Designing a minibinder against RsfS

A tryptophan on a strand of the bacterial ribosomal silencing factor RsfS offered a broad nonpolar ring to this 81-residue minibinder, amid aromatic, aliphatic and charged neighbours. All structures and binding outcomes here came from prediction, not measurement.

Target sequence: MVDSELLVTRAIQIAHDKKAENVKVLDVSERIQIADYFVICTVQNRRQAQAICSEIDYEMKHSKVPKARIEGFDSGWWILLDYDIVVIHVFHEEARDYYDLESLWADATDITERFASALDAPAAKSDDEANRD

Starting binder: MSEEIKKILEILRKLKEELEELAEEAGEEKSDKRLTIYVEIPAGDPDEKTPASMYGRSKKEAIERAIKLVENAIKKLEEAQ

The binder initially met that tryptophan, Trp78, with Ala52 of its second strand and Leu69 of its second helix. The helix also covered target Tyr98, Tyr99 and Leu104, while binder Arg34 reached from a loop to target Asp82 and Asp84. Each design made substitutions in the best binder so far, the incumbent.

The first design changed lysine 33 to asparagine and tyrosine 38 to histidine, and predicted affinity was essentially unchanged. Loop position 33 only grazed target Gln33 before, and Gln33 and Ile34 afterwards. On the first strand, histidine turned a glancing contact with target Glu71 into a hydrogen bond, without evident net benefit. The starting design stayed.

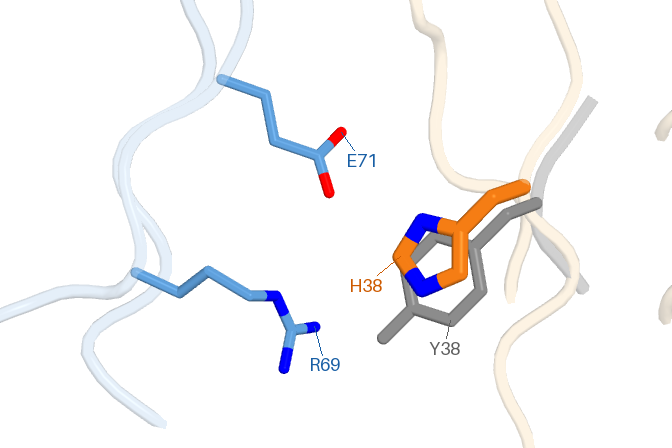
Tyrosine 38 to histidine beside target Arg69 and Glu71, with the old side chain gray, the new orange and the target blue. The close-ups each come from a single predicted structure, whose polar contacts are dashed; the text counts only contacts that most of the models share.

With arginine 57 to proline and lysine 68 to leucine, computed binding went down. The loop arginine had rested against target Arg31 and Ile32, whereas proline, short and rigid, only brushed Arg31. Helix position 68 still met target Leu104, so the loop was the likelier cause.

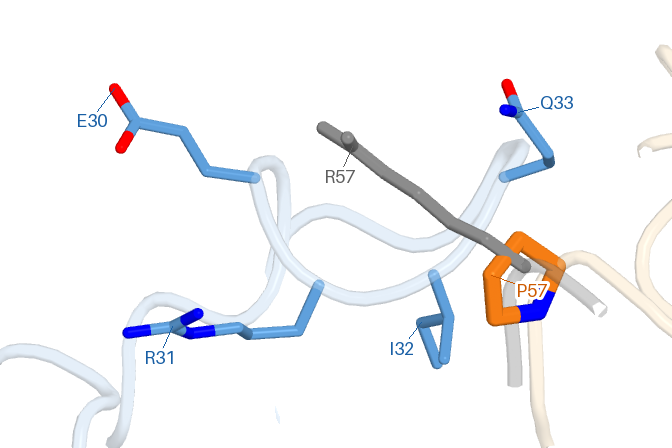
Arginine 57 to proline near target Arg31 and Ile32.

Changing arginine 65 to lysine and asparagine 72 to methionine put the design far behind in the prediction. Both helix residues had made hydrogen bonds to the target: Arg65 to the Leu104 backbone, Asn72 to Ser103 and the backbone of Tyr99 and Asp100. Their replacements made only faint contact, and methionine lacked the amide that had suited those polar groups.

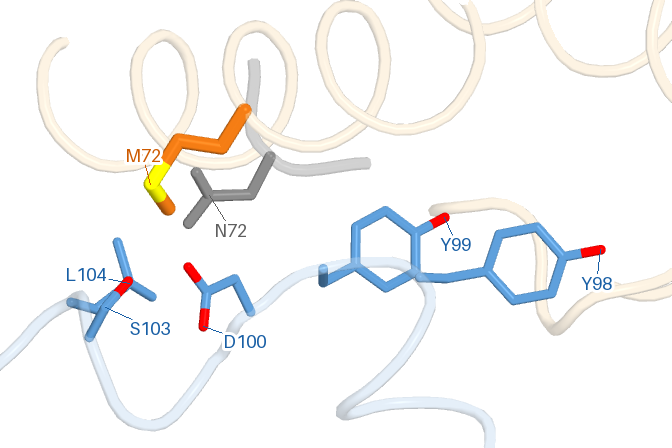
Asparagine 72 to methionine beside target Tyr99, Asp100 and Ser103.

Next came tyrosine 55 to phenylalanine and lysine 68 to glutamate, and predicted affinity increased. Without its hydroxyl, the second-strand ring gave up a hydrogen bond to target Asp82 but lay among Ile34, Phe38, Leu80, Val87 and Trp105, a nonpolar pocket that plausibly suited it. Glu68 kept the contact with target Leu104, and binder Arg65 gained a salt bridge to target Asp107. Both substitutions entered the incumbent, their contributions unresolved.

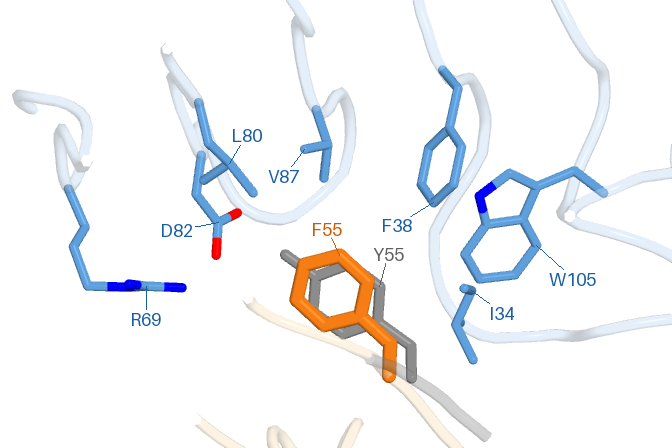
Tyrosine 55 to phenylalanine among target Phe38, Leu80, Asp82, Val87 and Trp105.

Proline 51 to methionine with serine 53 to aspartate was far inferior by the score. These second-strand residues had touched target Gly72 and hydrogen-bonded to Glu71, respectively. Aspartate might have repelled that glutamate, but the binder could not be placed reliably enough to tell.

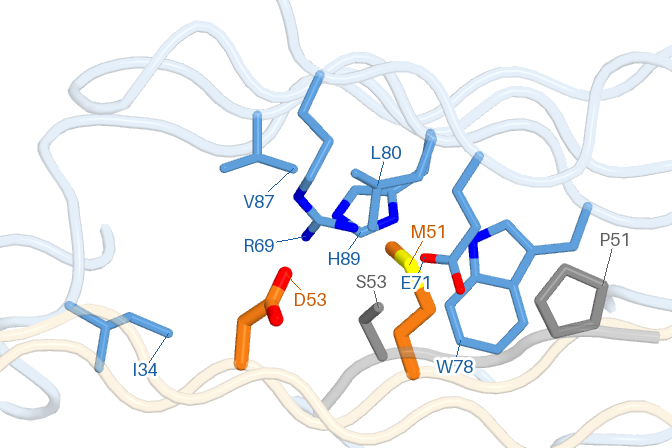
Serine 53 to aspartate and proline 51 to methionine, overlaid on the earlier pose near target Glu71 and Trp78.

After tyrosine 38 to isoleucine and proline 42 to lysine, computed binding fell steeply. In the incumbent's first strand, the tyrosine leaned on target Arg69 and the proline's backbone bonded to target Tyr98. Proline's rigidity may have positioned that backbone, though the variant gave no trustworthy complex.

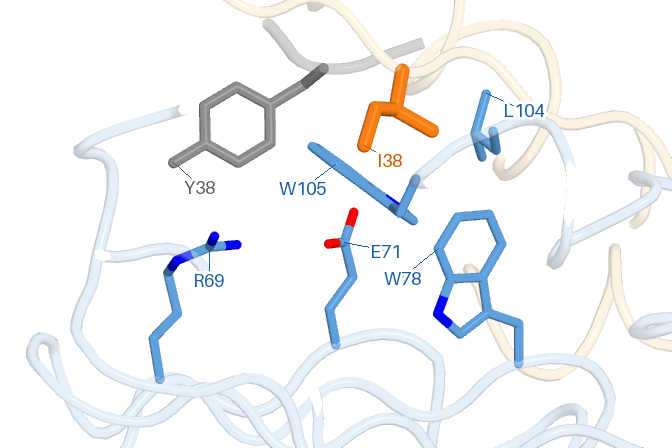
Tyrosine 38 to isoleucine, overlaid on the earlier pose near target Arg69 and Glu71.

The design carrying proline 51 to isoleucine and methionine 54 to isoleucine was expected to be a weaker binder. Position 51 left target Gly72, and position 54 lost its hold on target Trp78 and Leu104. Binder Ser53 also lost its bond to target Glu71. Branched isoleucine perhaps could not reach from the strand as flexible methionine had.

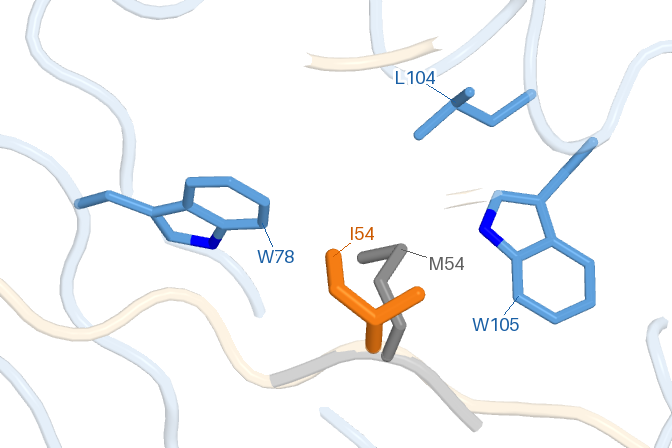
Methionine 54 to isoleucine near target Trp78, Leu104 and Trp105.

Arginine 34 to tyrosine and tyrosine 38 to glutamate together decreased predicted affinity sharply. The new loop tyrosine touched target Ile32, Ile34 and Ala35, but offered Asp82 a hydrogen bond in place of a salt bridge. Position 38 exchanged contact with target Arg69 for a negative charge beside Glu71. Both changes seemed poorly matched to these acidic groups.

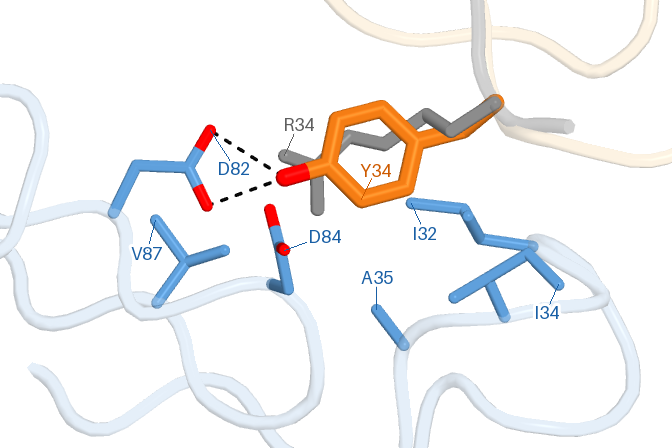
Arginine 34 to tyrosine beside target Ile34, Asp82 and Asp84.

Proline 42 to glutamine, paired with asparagine 72 to glutamine, came out far behind in the prediction. The original residues had bonded to target Tyr98, Tyr99 and Ser103. An extra methylene at 72 could have displaced the amide, but the modelled arrangement was too uncertain to show it.

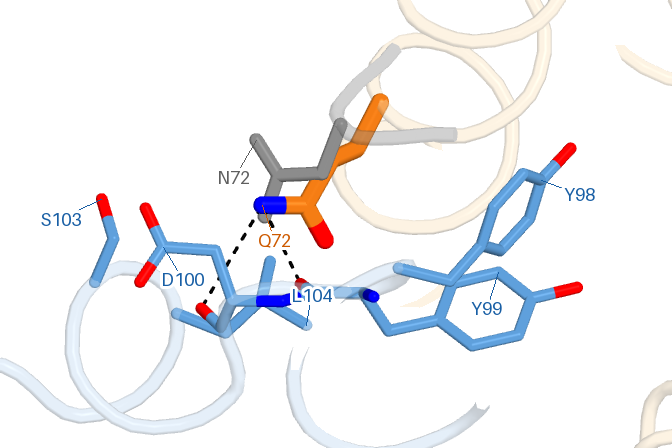
Asparagine 72 to glutamine near target Tyr99, Asp100 and Ser103.

With tyrosine 38 to glutamine and leucine 77 to tyrosine, computed binding went up. Glutamine traded contact with target Arg69 for a hydrogen bond to Glu71. On the helix, Tyr77 met target Tyr98 as leucine had, possibly benefiting from contact between aromatic rings. The pair was carried forward.

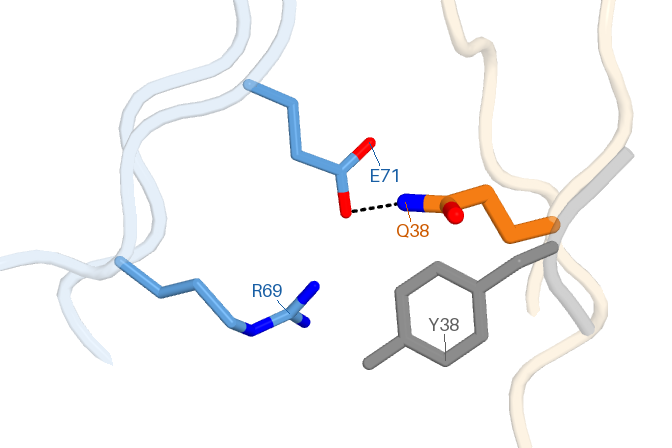
Tyrosine 38 to glutamine beside target Arg69 and Glu71.

Glutamine 38 to threonine with arginine 65 to leucine was superior by the score and became the incumbent. Threonine only skimmed target Glu71, suggesting that glutamine's hydrogen bond was dispensable. Arg65 had by then lost its bond to the target backbone and simply rested on Trp105. Leucine covered both target Leu104 and Trp105, plausibly a better match for that nonpolar patch.

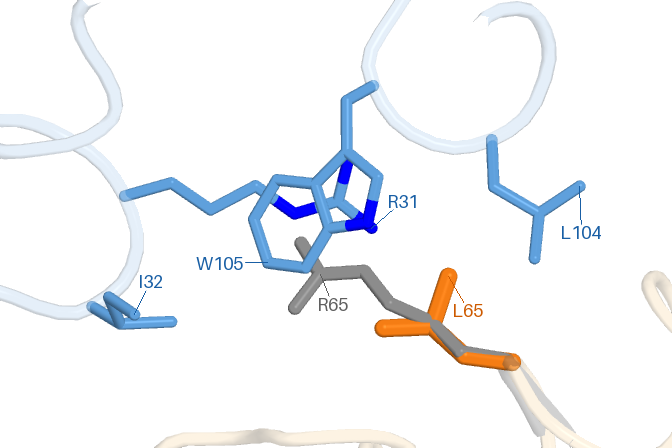
Arginine 65 to leucine beside target Leu104 and Trp105.

Changing alanine 43 to tryptophan and serine 53 to asparagine greatly decreased predicted affinity. The bulky loop residue kept target Trp77 and added Ser75, but asparagine lay against target Leu80 instead of bonding to Glu71. Binder Glu48 lost a salt bridge to target Arg46, and binder Thr50 left target Trp77. These losses apparently outweighed the new contacts.

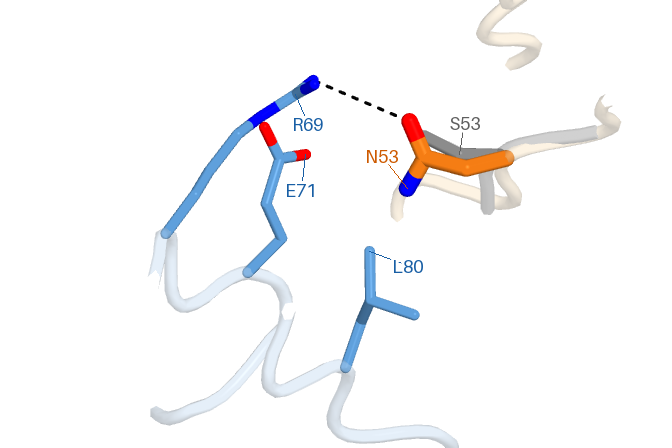
Serine 53 to asparagine near target Arg69, Glu71 and Leu80.

Proline 42 to tryptophan and leucine 69 to valine gave a much weaker expected binder. The proline's backbone now bonded to target Trp77 in the incumbent, while the leucine sat among target Trp78, Tyr99 and Leu104. Valine may have underfilled that space, although no dependable binding geometry emerged.

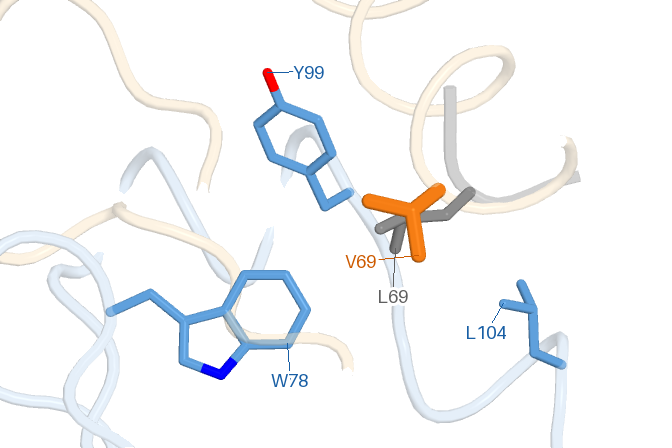
Leucine 69 to valine, overlaid on the earlier pose among target Trp78, Tyr99 and Leu104.

For serine 53 to methionine plus leucine 69 to phenylalanine, computed binding went far down. Methionine spread over target Arg69, Glu71 and Leu80 but sacrificed serine's hydrogen bond. Phenylalanine kept leucine's partners, so any penalty from its bulk was not evident in the contacts.

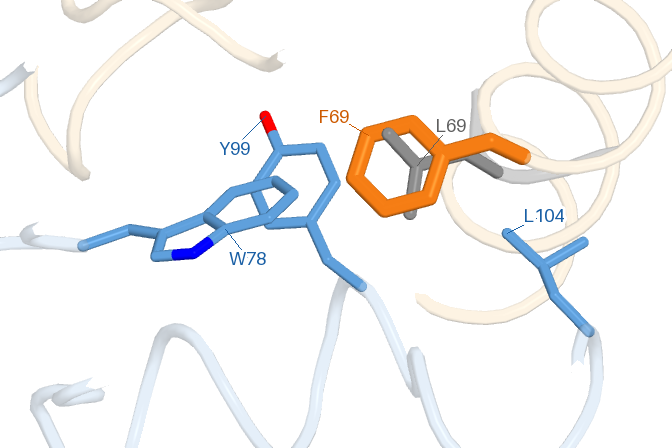
Leucine 69 to phenylalanine among target Trp78, Tyr99 and Leu104.

Methionine 54 to glutamine, also with leucine 69 to phenylalanine, finished far behind in the prediction. Met54 had lain against target Trp78 and Leu101, where a polar amide would probably be costly to bury. The binder's placement was uncertain, and phenylalanine, never tested alone, remained a suspect too.

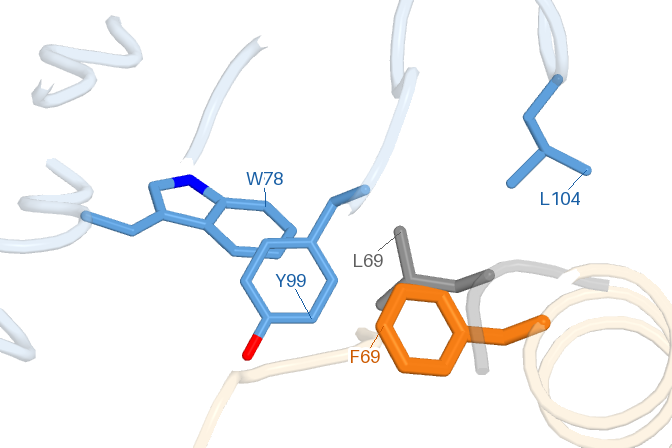
Leucine 69 to phenylalanine with target Trp78, Tyr99 and Leu104.

Isoleucine 41 to lysine and glutamate 68 to tyrosine brought a large decrease in predicted affinity. The first-strand isoleucine had contacted target Trp78 and Tyr99, and the glutamate target Leu104. Burying a charge against those rings was a plausible cost, but there was no reliable complex to inspect.

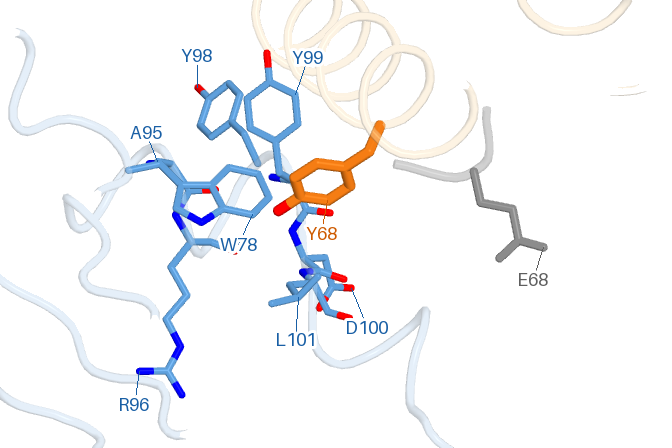
Glutamate 68 to tyrosine, overlaid on the earlier pose near target Tyr99, Asp100 and Leu101.

Phenylalanine 55 to valine with glutamate 61 to glutamine was greatly inferior by the score. The ring had reached target Phe38, Leu80 and Val87, whereas the helix glutamate hardly met target Arg31. An emptied pocket seemed the likelier explanation, though how this variant docked remained unclear.

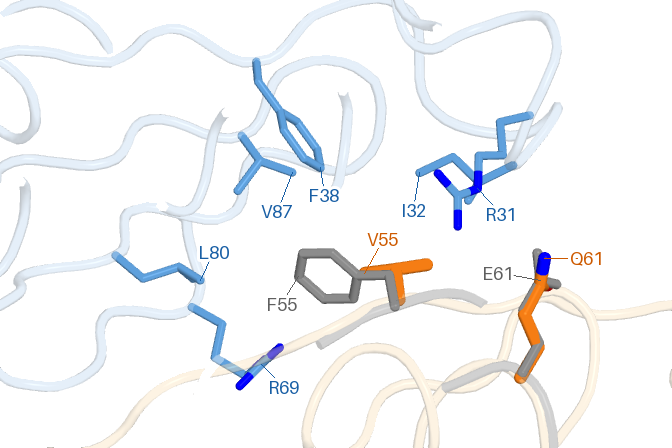
Phenylalanine 55 to valine and glutamate 61 to glutamine, overlaid on the earlier pose near target Arg31, Phe38 and Leu80.

Following arginine 57 to glutamate and tyrosine 77 to leucine, computed binding dropped heavily. Glutamate kept target Gln33 but exchanged Ile32 for Arg31 and Ile34, and leucine still met target Tyr98. Elsewhere, binder Ile41, Glu48 and Thr50 lost their respective interactions with target Trp78, Arg46 and Ser75, suggesting a wider shift of the interface.

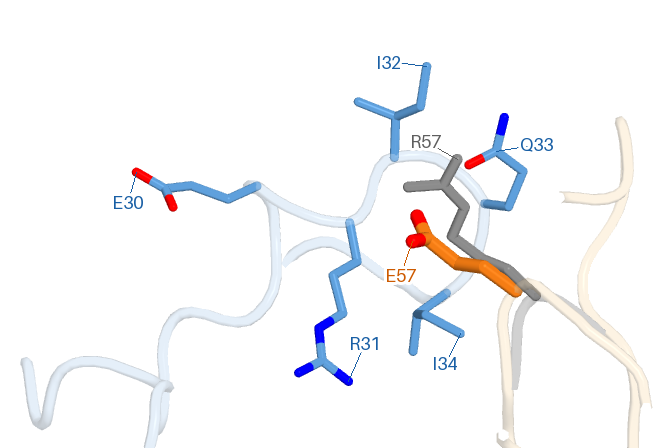
Arginine 57 to glutamate beside target Arg31, Ile32, Gln33 and Ile34.

Threonine 50 to leucine and glutamate 68 to valine produced a design expected to bind far more weakly. The second-strand threonine had hydrogen-bonded to target Ser75 while touching Trp77, and the glutamate had met target Leu104. Leucine lacked the hydroxyl for that bond, but without a credible docked structure the cause stayed open.

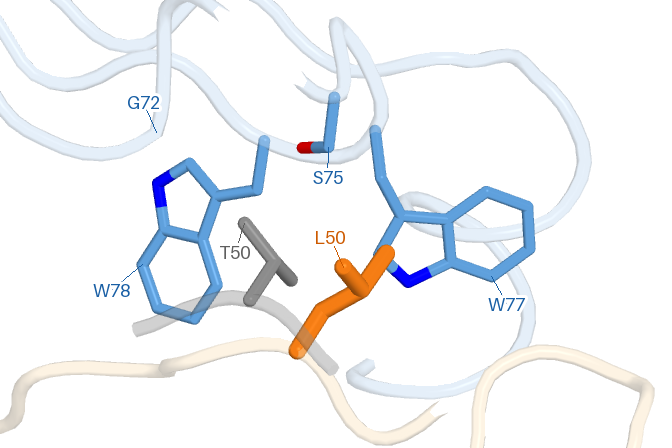
Threonine 50 to leucine near target Ser75 and Trp77.

The best design overall combined tyrosine 38 to threonine, tyrosine 55 to phenylalanine, arginine 65 to leucine, lysine 68 to glutamate and leucine 77 to tyrosine, and came out far ahead of the start in the prediction, with a confidently modelled interface.

Final binder: MSEEIKKILEILRKLKEELEELAEEAGEEKSDKRLTITVEIPAGDPDEKTPASMFGRSKKEAIELAIELVENAIKKYEEAQ

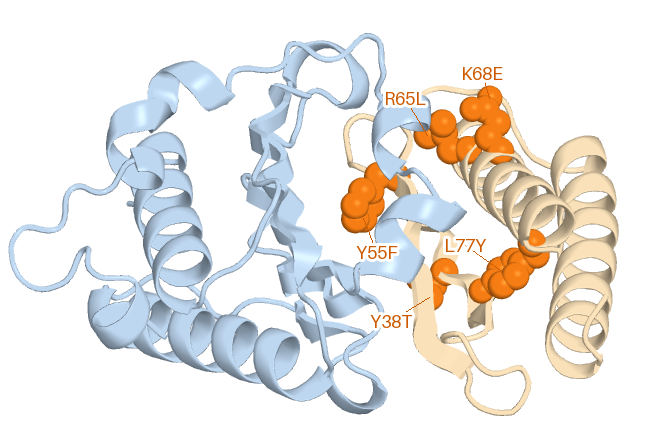
The final complex, with the target pale blue, the binder pale orange and side chains differing from the start as orange spheres.

Against RsfS, the predictions favored nonpolar side chains of fitting size: binder Ile41, Met54 and Leu69 around target Trp78, phenylalanine at 55 in the target's Phe38 pocket, and leucine at 65 over target Leu104 and Trp105. They also favored designs with tyrosine at 77 against target Tyr98 and glutamate at 68 beside target Leu104. The preferred polar pairs were Arg34 with target Asp82, Thr50 with target Ser75, Ser53 with target Glu71, and Asn72 with target Ser103 and the Tyr99 backbone. Binder position 38 accepted several neutral polar residues.

Because substitutions came in pairs, these individual preferences remained inferences. The predictions disfavored designs that replaced binder Pro42, Pro51 or Arg57, resized Leu69, shrank Phe55 or altered those polar pairs, as well as those that put an acid beside target Glu71 or polar groups at the binder positions covering target Trp78.